# Mutating an antibody Fv against cytochrome c oxidase assembly protein subunit 17

The target was eukaryotic cytochrome c oxidase assembly protein subunit 17.

Target sequence: MGSSLTTPLNITDESKTSAKKKKICCVCLDTKKLRDECIVNLGEQKCKKYIDDHNQCLRNEGFDIK

Starting Fv, numbered sequentially along each chain: VH: QVQLQESGPGLVKPSETLSLTCTVSGGSISSGNSAWGWIRQPPGKGLEWIGSIAHTGITFYNPSLKSRVTISVDTSKNQFSLKMNSMTAADTAVYYCARENPFEIGGGGGTTTHAFDYWGQGTLVTVSS VL: QSALTQPPSVSGAPGQRVAISCTGSSADNEDLENVHWYQQLPRTAPKLLIYGNSYRPSGVPDRFSGSQSGTSASLVITGLQPEDEADYFCQSYAIKLSADVFGTGTKVTVL

Here is the predicted structure of the unmutated complex.
């Protein structure tokens, strides 16, 4: 039973915020939509630009995208 | 029973812009997951893909022609169109519109490939003074 | 120049077997993926004959078959019929060219 901190610390808020912050399914929605529409209608091979754009958006958001 | 029909001028002067329209009947451009393409064939020669468009307006062009090609779609008229600038005698060809349809392959794994399954009958475009 | 090379012509007697090759050129020297084949009867638009290397659309007779290995694909017609006299084109997406590419075309003659 650890003692409660008397001051609000960003550590606990950051931990909860990190757990509630961005999931891969729920970020970069504009690039995700364009990628998905391109693949469905033109096929994956013709959509490298949109795939790369979405992956770059995910990298900018801190995801480890190969 | 999807049918495609090309329309537009059969004669274009050098340096002018070609404008063609493909009218789709027996199905909706905006339904399904097809793309809509333009392909040309110089007389007695082979086929050259010009470009394709989704009903959403997303395009993909042959890089060798991209600088002078615009493809557009009008879902309310169930049509898609080709504009090609700076026409020369080398651009004389039969111009086809076609549906680029997704087909499942690989035994139900969800893999698809796109192939041109319905074609218009083609329209000859001659570039001549 | 086309990135996919086909023989200009092949011929056979009725009932015979003919094969048409489709090979990546030096400009595109990559493995072929999903190869499609089209039949073009005289003065008509192309008709899809084979998609995804070896699949037949409904209404295409089973005497037409396709295969692919590496940088090459093949269309085989068995039991050759007079109505098979046509031009045949392969088509694939060429990654290095960022384009759909049709083969140079093969005229099939029925003797």
């Amino acid at each position: 039973m650890g003692s409660s901190l008397t001051t609000p610390l960003n550590i606990t808020d950051e931990s909860k915020t990190s757990a509630k912050k961005k999931k891969i399914c729920c970020v970069c929605l504009d690039t995700k939509k364009l990628r998905d529409e391109c693949i469905v209608n033109l096929g994956e091979q013709k959509c490298k630009k949109y795939i790369d754009d979405h992956n770059q958006c995910l990298r900018n958001e801190g995801f480890d995208i190969k | 029973q999807v049918q495609l029909q090309e329309s537009g001028p059969g004669l274009v002067k050098p340096s002018e812009t070609l404008s063609l329209t493909c009218t789709v009947s027996g199905g909706s451009i905006s339904s399904g997951n097809s793309a809509w393409g333009w392909i040309r064939q110089p007389p007695g020669k082979g086929l050259e893909w010009i470009g394709s468009i989704a009903h959403t307006g997303i395009t993909f062009y042959n890089p060798s022609l991209k600088s002078r090609v615009t493809i557009s779609v009008d879902t309310s008229k169930n049509q898609f169109s080709l504009k090609m600038n700076s026409m020369t005698a080398a651009d004389t060809a039969v111009y086809y519109c076609a549906r680029e349809n997704p087909f499942e392959i690989g035994g139900g794994g969800g893999t698809t490939t796109h192939a041109f399954d319905y074609w218009g009958q083609g329209t000859l475009v001659t570039v001549s003074s | 120049q086309s990135a996919l090379t086909q023989p200009p012509s092949v011929s056979g007697a009725p009932g015979q077997r003919v094969a048409i090759s489709c090979t990546g050129s030096s400009a595109d020297n990559e493995d072929l993926e999903n190869v499609h084949w089209y039949q073009q009867l005289p003065r008509t638009a192309p008709k899809l004959l084979i998609y995804g290397n070896s699949y037949r659309p409904s209404g295409v007779p089973d005497r037409f078959s396709g295969s692919q290995s590496g940088t090459s694909a093949s269309l085989v017609i068995t039991g050759l019929q007079p109505e098979d006299e046509a031009d045949y084109f392969c088509q694939s997406y060429a990654i290095k060219l960022s384009a759909d590419v049709f083969g140079t075309g093969t005229k099939v003659t029925v003797l």

All structures and outcomes here were computed, and none was measured in an assay.

## Heavy-chain P102L

The heavy-chain P102L mutant was predicted to bind worse than the starting design. The proline, in CDR-H3, had no consistent contact with the target, and the mutant could not be placed reliably, so contacts do not explain the result. Proline restricts the backbone and may have helped to shape the loop.

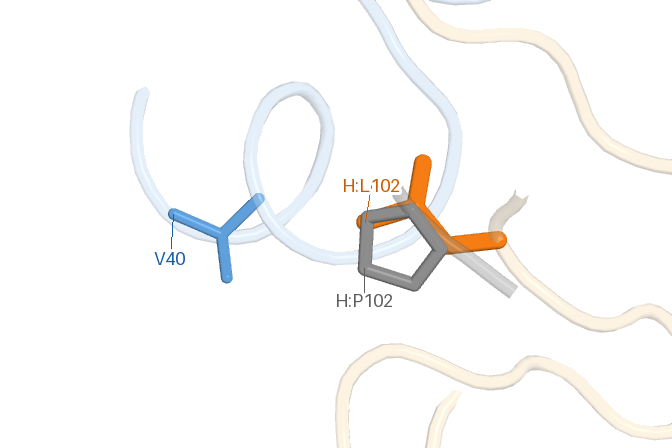
Heavy-chain P102L near target V40, with the old side chain in gray, the new one in orange and the target in blue. Only one of the repeated predictions is pictured each time, with dashes for its possible hydrogen bonds; a bond that most other predictions lack is treated as absent in the text.

## Heavy-chain E100T

Predicted affinity decreased with heavy-chain E100T. This CDR-H3 glutamate had formed a salt bridge with target K46, which the shorter, uncharged threonine cannot replace. Losing the charge pair is the likely cause, although the mutant's position on the target was too uncertain to read contacts from.

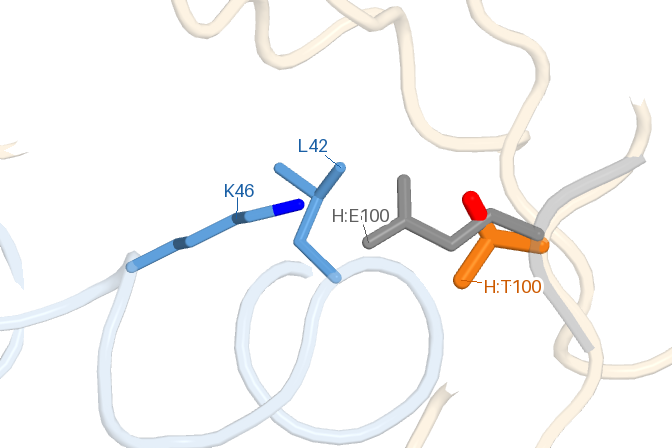
Heavy-chain E100T, overlaid on the earlier design's pose, with target L42 and K46.

## Heavy-chain S34N + P102L

Heavy-chain S34N + P102L was predicted to be deleterious, and the starting design stayed in place. The CDR-H1 serine had only grazed target N41, and the proline had no regular partner. No trustworthy pose emerged for the mutant. Since P102L had been unfavorable alone, the result said little about S34N.

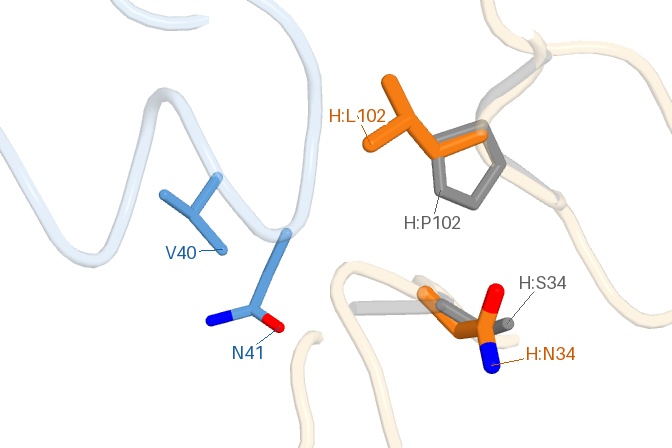
Heavy-chain S34N + P102L, overlaid on the earlier design's pose, with target V40 and N41.

## Light-chain Y93F

The modelled interface improved with light-chain Y93F, which became the best design so far. Both rings at this CDR-L3 position rested against target Q45 and K46, and in the mutant heavy-chain W49 also met K46.

The mutation removed only a hydroxyl. Lysine has a long hydrocarbon stem beneath its charge, and a plain ring may suit that surface because it brings no polar group that needs a partner.

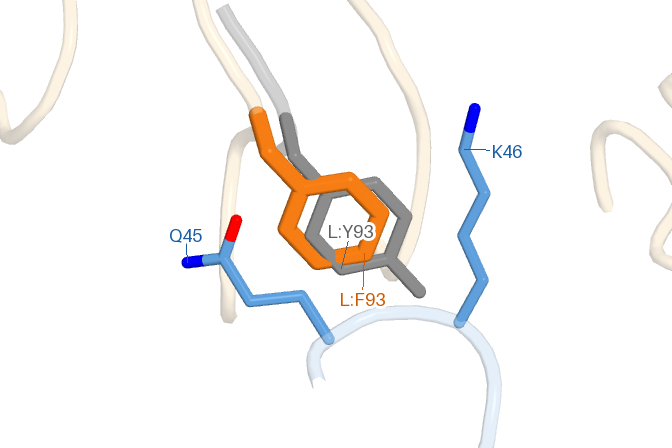
Light-chain Y93F beside target Q45 and K46.

## Heavy-chain N33R + A54I

Adding heavy-chain N33R + A54I increased predicted affinity, and both mutations were carried forward. In CDR-H1, the asparagine had leaned on target V40, whereas the arginine lay against N41. In CDR-H2, the alanine had touched target N41, and the larger isoleucine reached L42 as well.

The surroundings shifted too. The backbone of heavy-chain T59 gained a hydrogen bond to target Y50, and heavy-chain F60 picked up target C38 and L42. Heavy-chain A35 lost its backbone hydrogen bond with target N41 and its packing against L42, while heavy-chain W49 left target K46. Fuller hydrophobic coverage of the helix may have outweighed these losses, but neither mutation was tested alone.

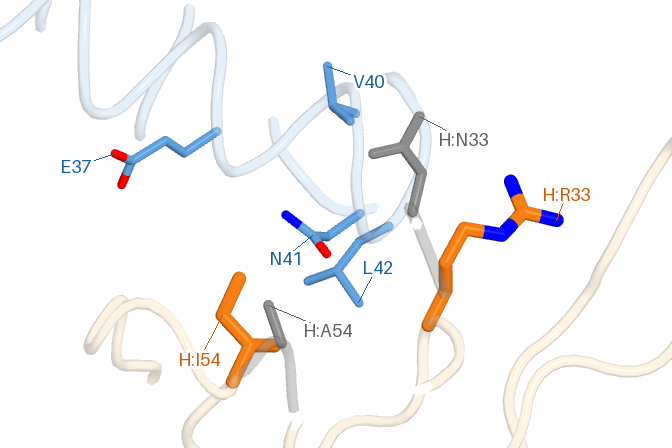
Heavy-chain N33R + A54I with target E37, V40, N41 and L42.

## Heavy-chain S34N + light-chain F93Y

Heavy-chain S34N + light-chain F93Y was inferior by the score to the best design so far. Heavy-chain position 34 had no lasting target contact with either side chain. Light-chain F93 by now touched only target K46, and the restored tyrosine added Q45.

Elsewhere, heavy-chain H114 came away from target K46, light-chain I95 left target K48, and light-chain S98 lost its hydrogen bond to the backbone of target K49. The outcome fitted the earlier preference for phenylalanine, though S34N may have contributed.

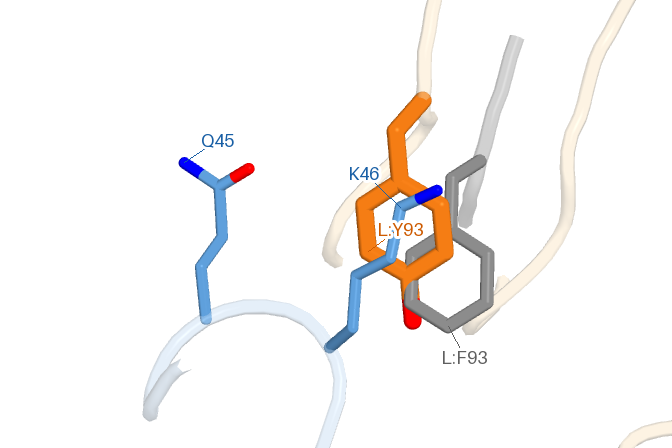
Light-chain F93Y next to target Q45 and K46.

## Heavy-chain F60W + light-chain S98T

With heavy-chain F60W + light-chain S98T, the modelled interface deteriorated sharply. The CDR-H2 phenylalanine had nestled against target C38, L42 and Y50, but tryptophan retained only L42. The CDR-L3 serine had hydrogen-bonded to the backbone of target K49, whereas threonine merely brushed K46. Light-chain F93 gained target Q45, and light-chain I95 lost target K48.

Both substitutions look conservative, yet each adds bulk that a close-fitting surface may not accommodate. Their separate effects could not be told apart.

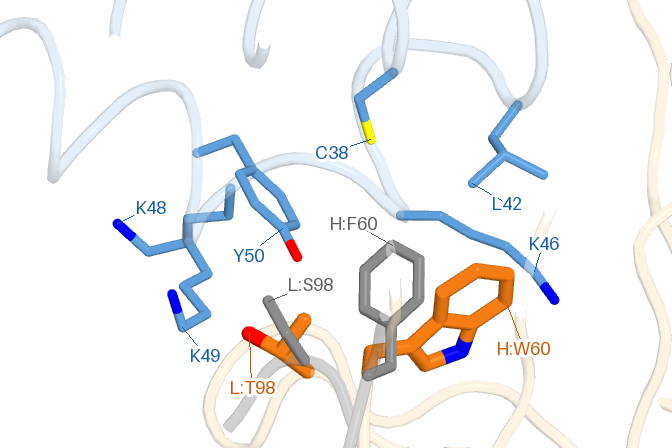
Heavy-chain F60W + light-chain S98T among target C38, L42, K46, K48, K49 and Y50.

## Heavy-chain R33G + light-chain F93Y

The mutant carrying heavy-chain R33G + light-chain F93Y was predicted to bind far worse. Glycine exchanged the arginine's packing against target N41 for a backbone hydrogen bond to it. Tyrosine touched target Q45 and K46 and hydrogen-bonded to the K46 backbone. Heavy-chain A35 also gained contact with target L42, while target E37 acquired packing from heavy-chain I54 and a hydrogen bond from heavy-chain T56.

Against that, heavy-chain I58 lost target C38, heavy-chain H114 lost target K46, and the bond from light-chain S98 to target K49 disappeared. Those contacts may have mattered more than the new ones, and glycine may also have loosened CDR-H1.

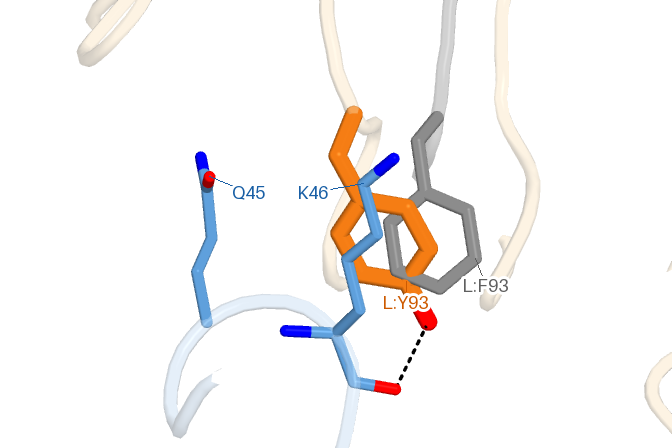
Light-chain F93Y with target Q45 and K46.

## Heavy-chain F60W + light-chain E33Q

Predicted affinity fell with heavy-chain F60W + light-chain E33Q. This time the tryptophan preserved the phenylalanine's contacts with target C38, L42 and Y50, and added a hydrogen bond to the K46 backbone. In CDR-L1, glutamine hydrogen-bonded to target Q45 just as glutamate had.

These contacts do not account for the decline. The larger ring may have fitted less comfortably, or removing a negative charge may have weakened attraction to this lysine-rich stretch of the target.

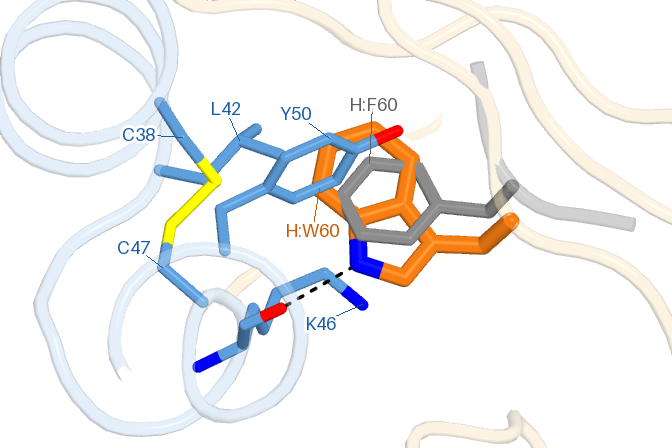
Heavy-chain F60W with target C38, L42, K46, C47 and Y50.

## Heavy-chain T56H + T59Y

The CDR-H2 pair heavy-chain T56H + T59Y was predicted to be deleterious. T56 had sat against target E37, but histidine found no steady partner. The tyrosine kept the backbone hydrogen bond that T59 had made to target Y50 and added one to target K49. The backbone of heavy-chain G57 also bonded to target Y50, while heavy-chain H114 lost target K46.

Again, extra hydrogen bonds did not bring a better prediction, perhaps because they came at the expense of packing.

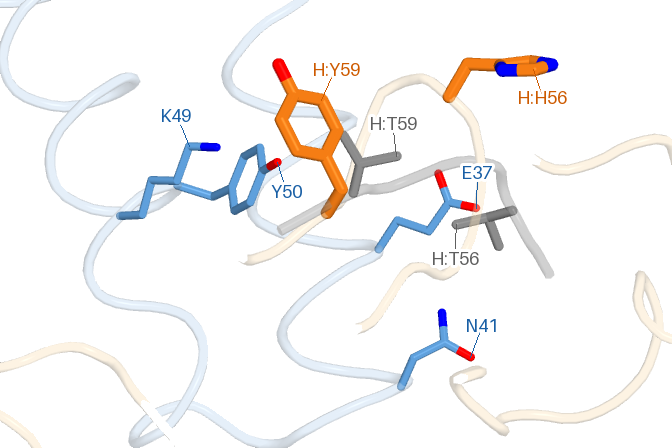
Heavy-chain T56H + T59Y with target E37, N41, K49 and Y50.

## Heavy-chain N101K + light-chain N29I

Heavy-chain N101K + light-chain N29I was superior by the score and became the best design so far. Neither position, in CDR-H3 and CDR-L1 respectively, made consistent contact with the target before or after, so the contacts offer no explanation. An indirect effect on loop shape is possible, and either mutation or both could be responsible.

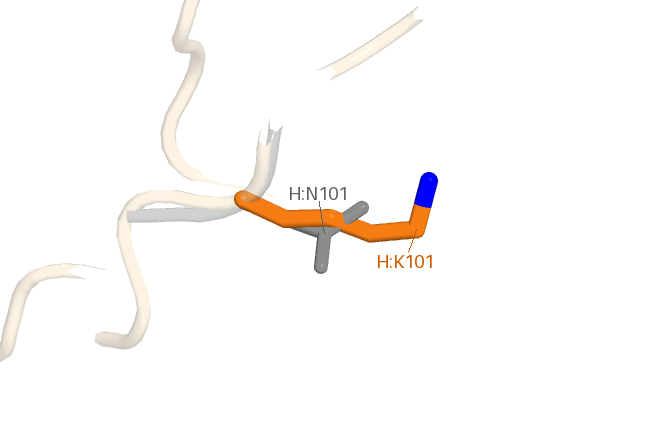
Heavy-chain N101K, with no target residue near enough to be drawn.

## Heavy-chain P102L on the updated design

In this new background, heavy-chain P102L caused a large decrease in predicted affinity. Unlike the proline, which had no persistent contact, leucine pressed against target N41 and L42. Meanwhile, light-chain S98 lost its hydrogen bond to the backbone of target K49.

Every mutant containing P102L had now fared worse. That suggests the proline supported a useful CDR-H3 conformation, which added hydrophobic contact could not make up for.

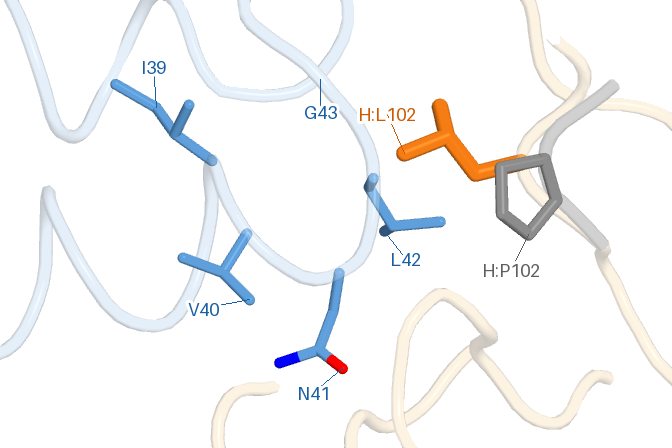
Heavy-chain P102L, with the old binder overlaid on the new pose, beside target I39, V40, N41, L42 and G43.

## Light-chain F93Y

On its own, light-chain F93Y was predicted to bind worse. Either ring lay against target K46, but with tyrosine the hydrogen bond from light-chain S98 to the backbone of target K49 was lost.

That bond had vanished each time tyrosine returned, so the hydroxyl may have altered how CDR-L3 sat. This is probably only part of the reason, since the original Y93F mutant improved without gaining the bond.

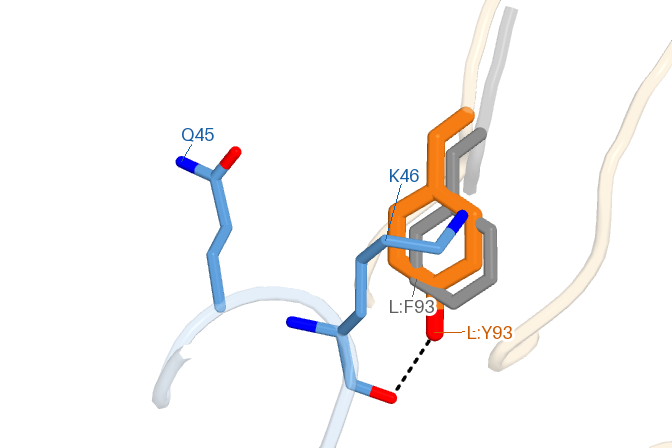
Light-chain F93Y alongside target Q45 and K46.

## Light-chain I95S

Light-chain I95S was predicted to be roughly neutral and was not kept. The CDR-L3 isoleucine had packed against target Q45 and K48, which serine only skimmed. Contact with these flexible, polar side chains apparently contributed little.

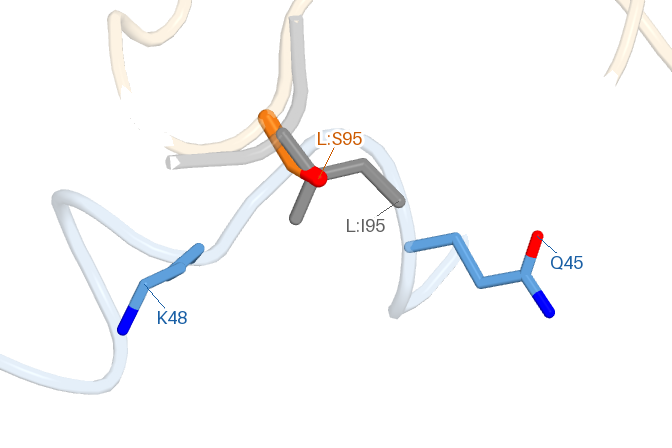
Light-chain I95S with target Q45 and K48.

## Heavy-chain A35D + I58T

The modelled interface deteriorated greatly with heavy-chain A35D + I58T. In CDR-H1, alanine had made only glancing contact with target L42, whereas aspartate packed against it and formed a salt bridge with K46. In CDR-H2, isoleucine had spanned target L34, E37, C38 and Y50, but the smaller, more polar threonine held only Y50.

Uncovering that largely hydrophobic patch is a plausible cause. Partly burying the aspartate could also have cost more than its salt bridge returned.

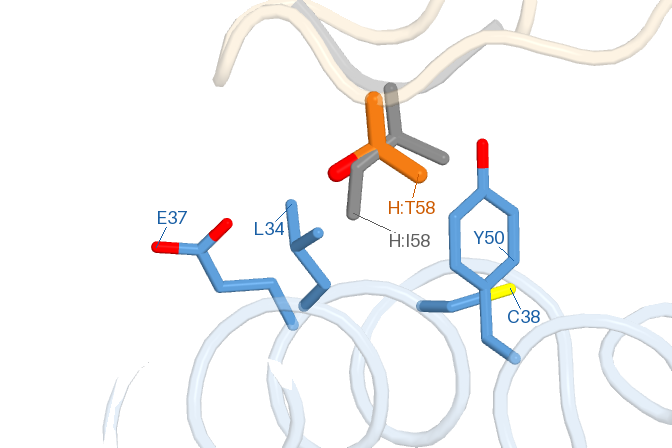
Heavy-chain I58T with target L34, E37, C38 and Y50.

## The resulting design

The best design overall carried heavy-chain N33R + A54I + N101K and light-chain N29I + Y93F. It was predicted to bind far better than the starting Fv, with moderate confidence in the modelled interface.

Final sequence: VH: QVQLQESGPGLVKPSETLSLTCTVSGGSISSGRSAWGWIRQPPGKGLEWIGSIIHTGITFYNPSLKSRVTISVDTSKNQFSLKMNSMTAADTAVYYCAREKPFEIGGGGGTTTHAFDYWGQGTLVTVSS VL: QSALTQPPSVSGAPGQRVAISCTGSSADIEDLENVHWYQQLPRTAPKLLIYGNSYRPSGVPDRFSGSQSGTSASLVITGLQPEDEADYFCQSFAIKLSADVFGTGTKVTVL

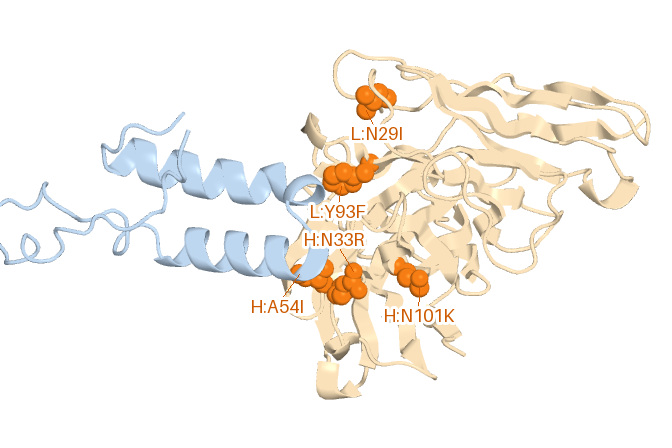
The whole final complex, with the target in pale blue, the binder in pale orange and side chains that differ from the start as orange spheres.

## What this target wants from a binder

The predictions favored hydrophobic CDR-H2 side chains over the helical surface formed by target L34, C38, L42 and Y50. Heavy-chain I54, I58 and F60 supplied that cover. Beside them, the small, polar heavy-chain T56 hydrogen-bonded to target E37, and the backbone of heavy-chain T59 bonded to target Y50.

Around target K46, the favored arrangement was an acidic partner at heavy-chain E100, packing from heavy-chain H114 and an aromatic ring without a hydroxyl at light-chain F93. Light-chain S98 offered a small hydrogen-bonding side chain to the backbone of target K49, and every mutant that lost this bond was predicted to bind worse. Light-chain position 95 tolerated serine.

The predictions argued most directly against leucine at heavy-chain 102, threonine at heavy-chain 100 and tyrosine at light-chain 93. Paired mutations also cast doubt on a bulkier ring at heavy-chain 60, a small polar residue at heavy-chain 58 and glycine at heavy-chain 33. Overall, they favored preserving the existing packing over trading it for extra hydrogen bonds or salt bridges.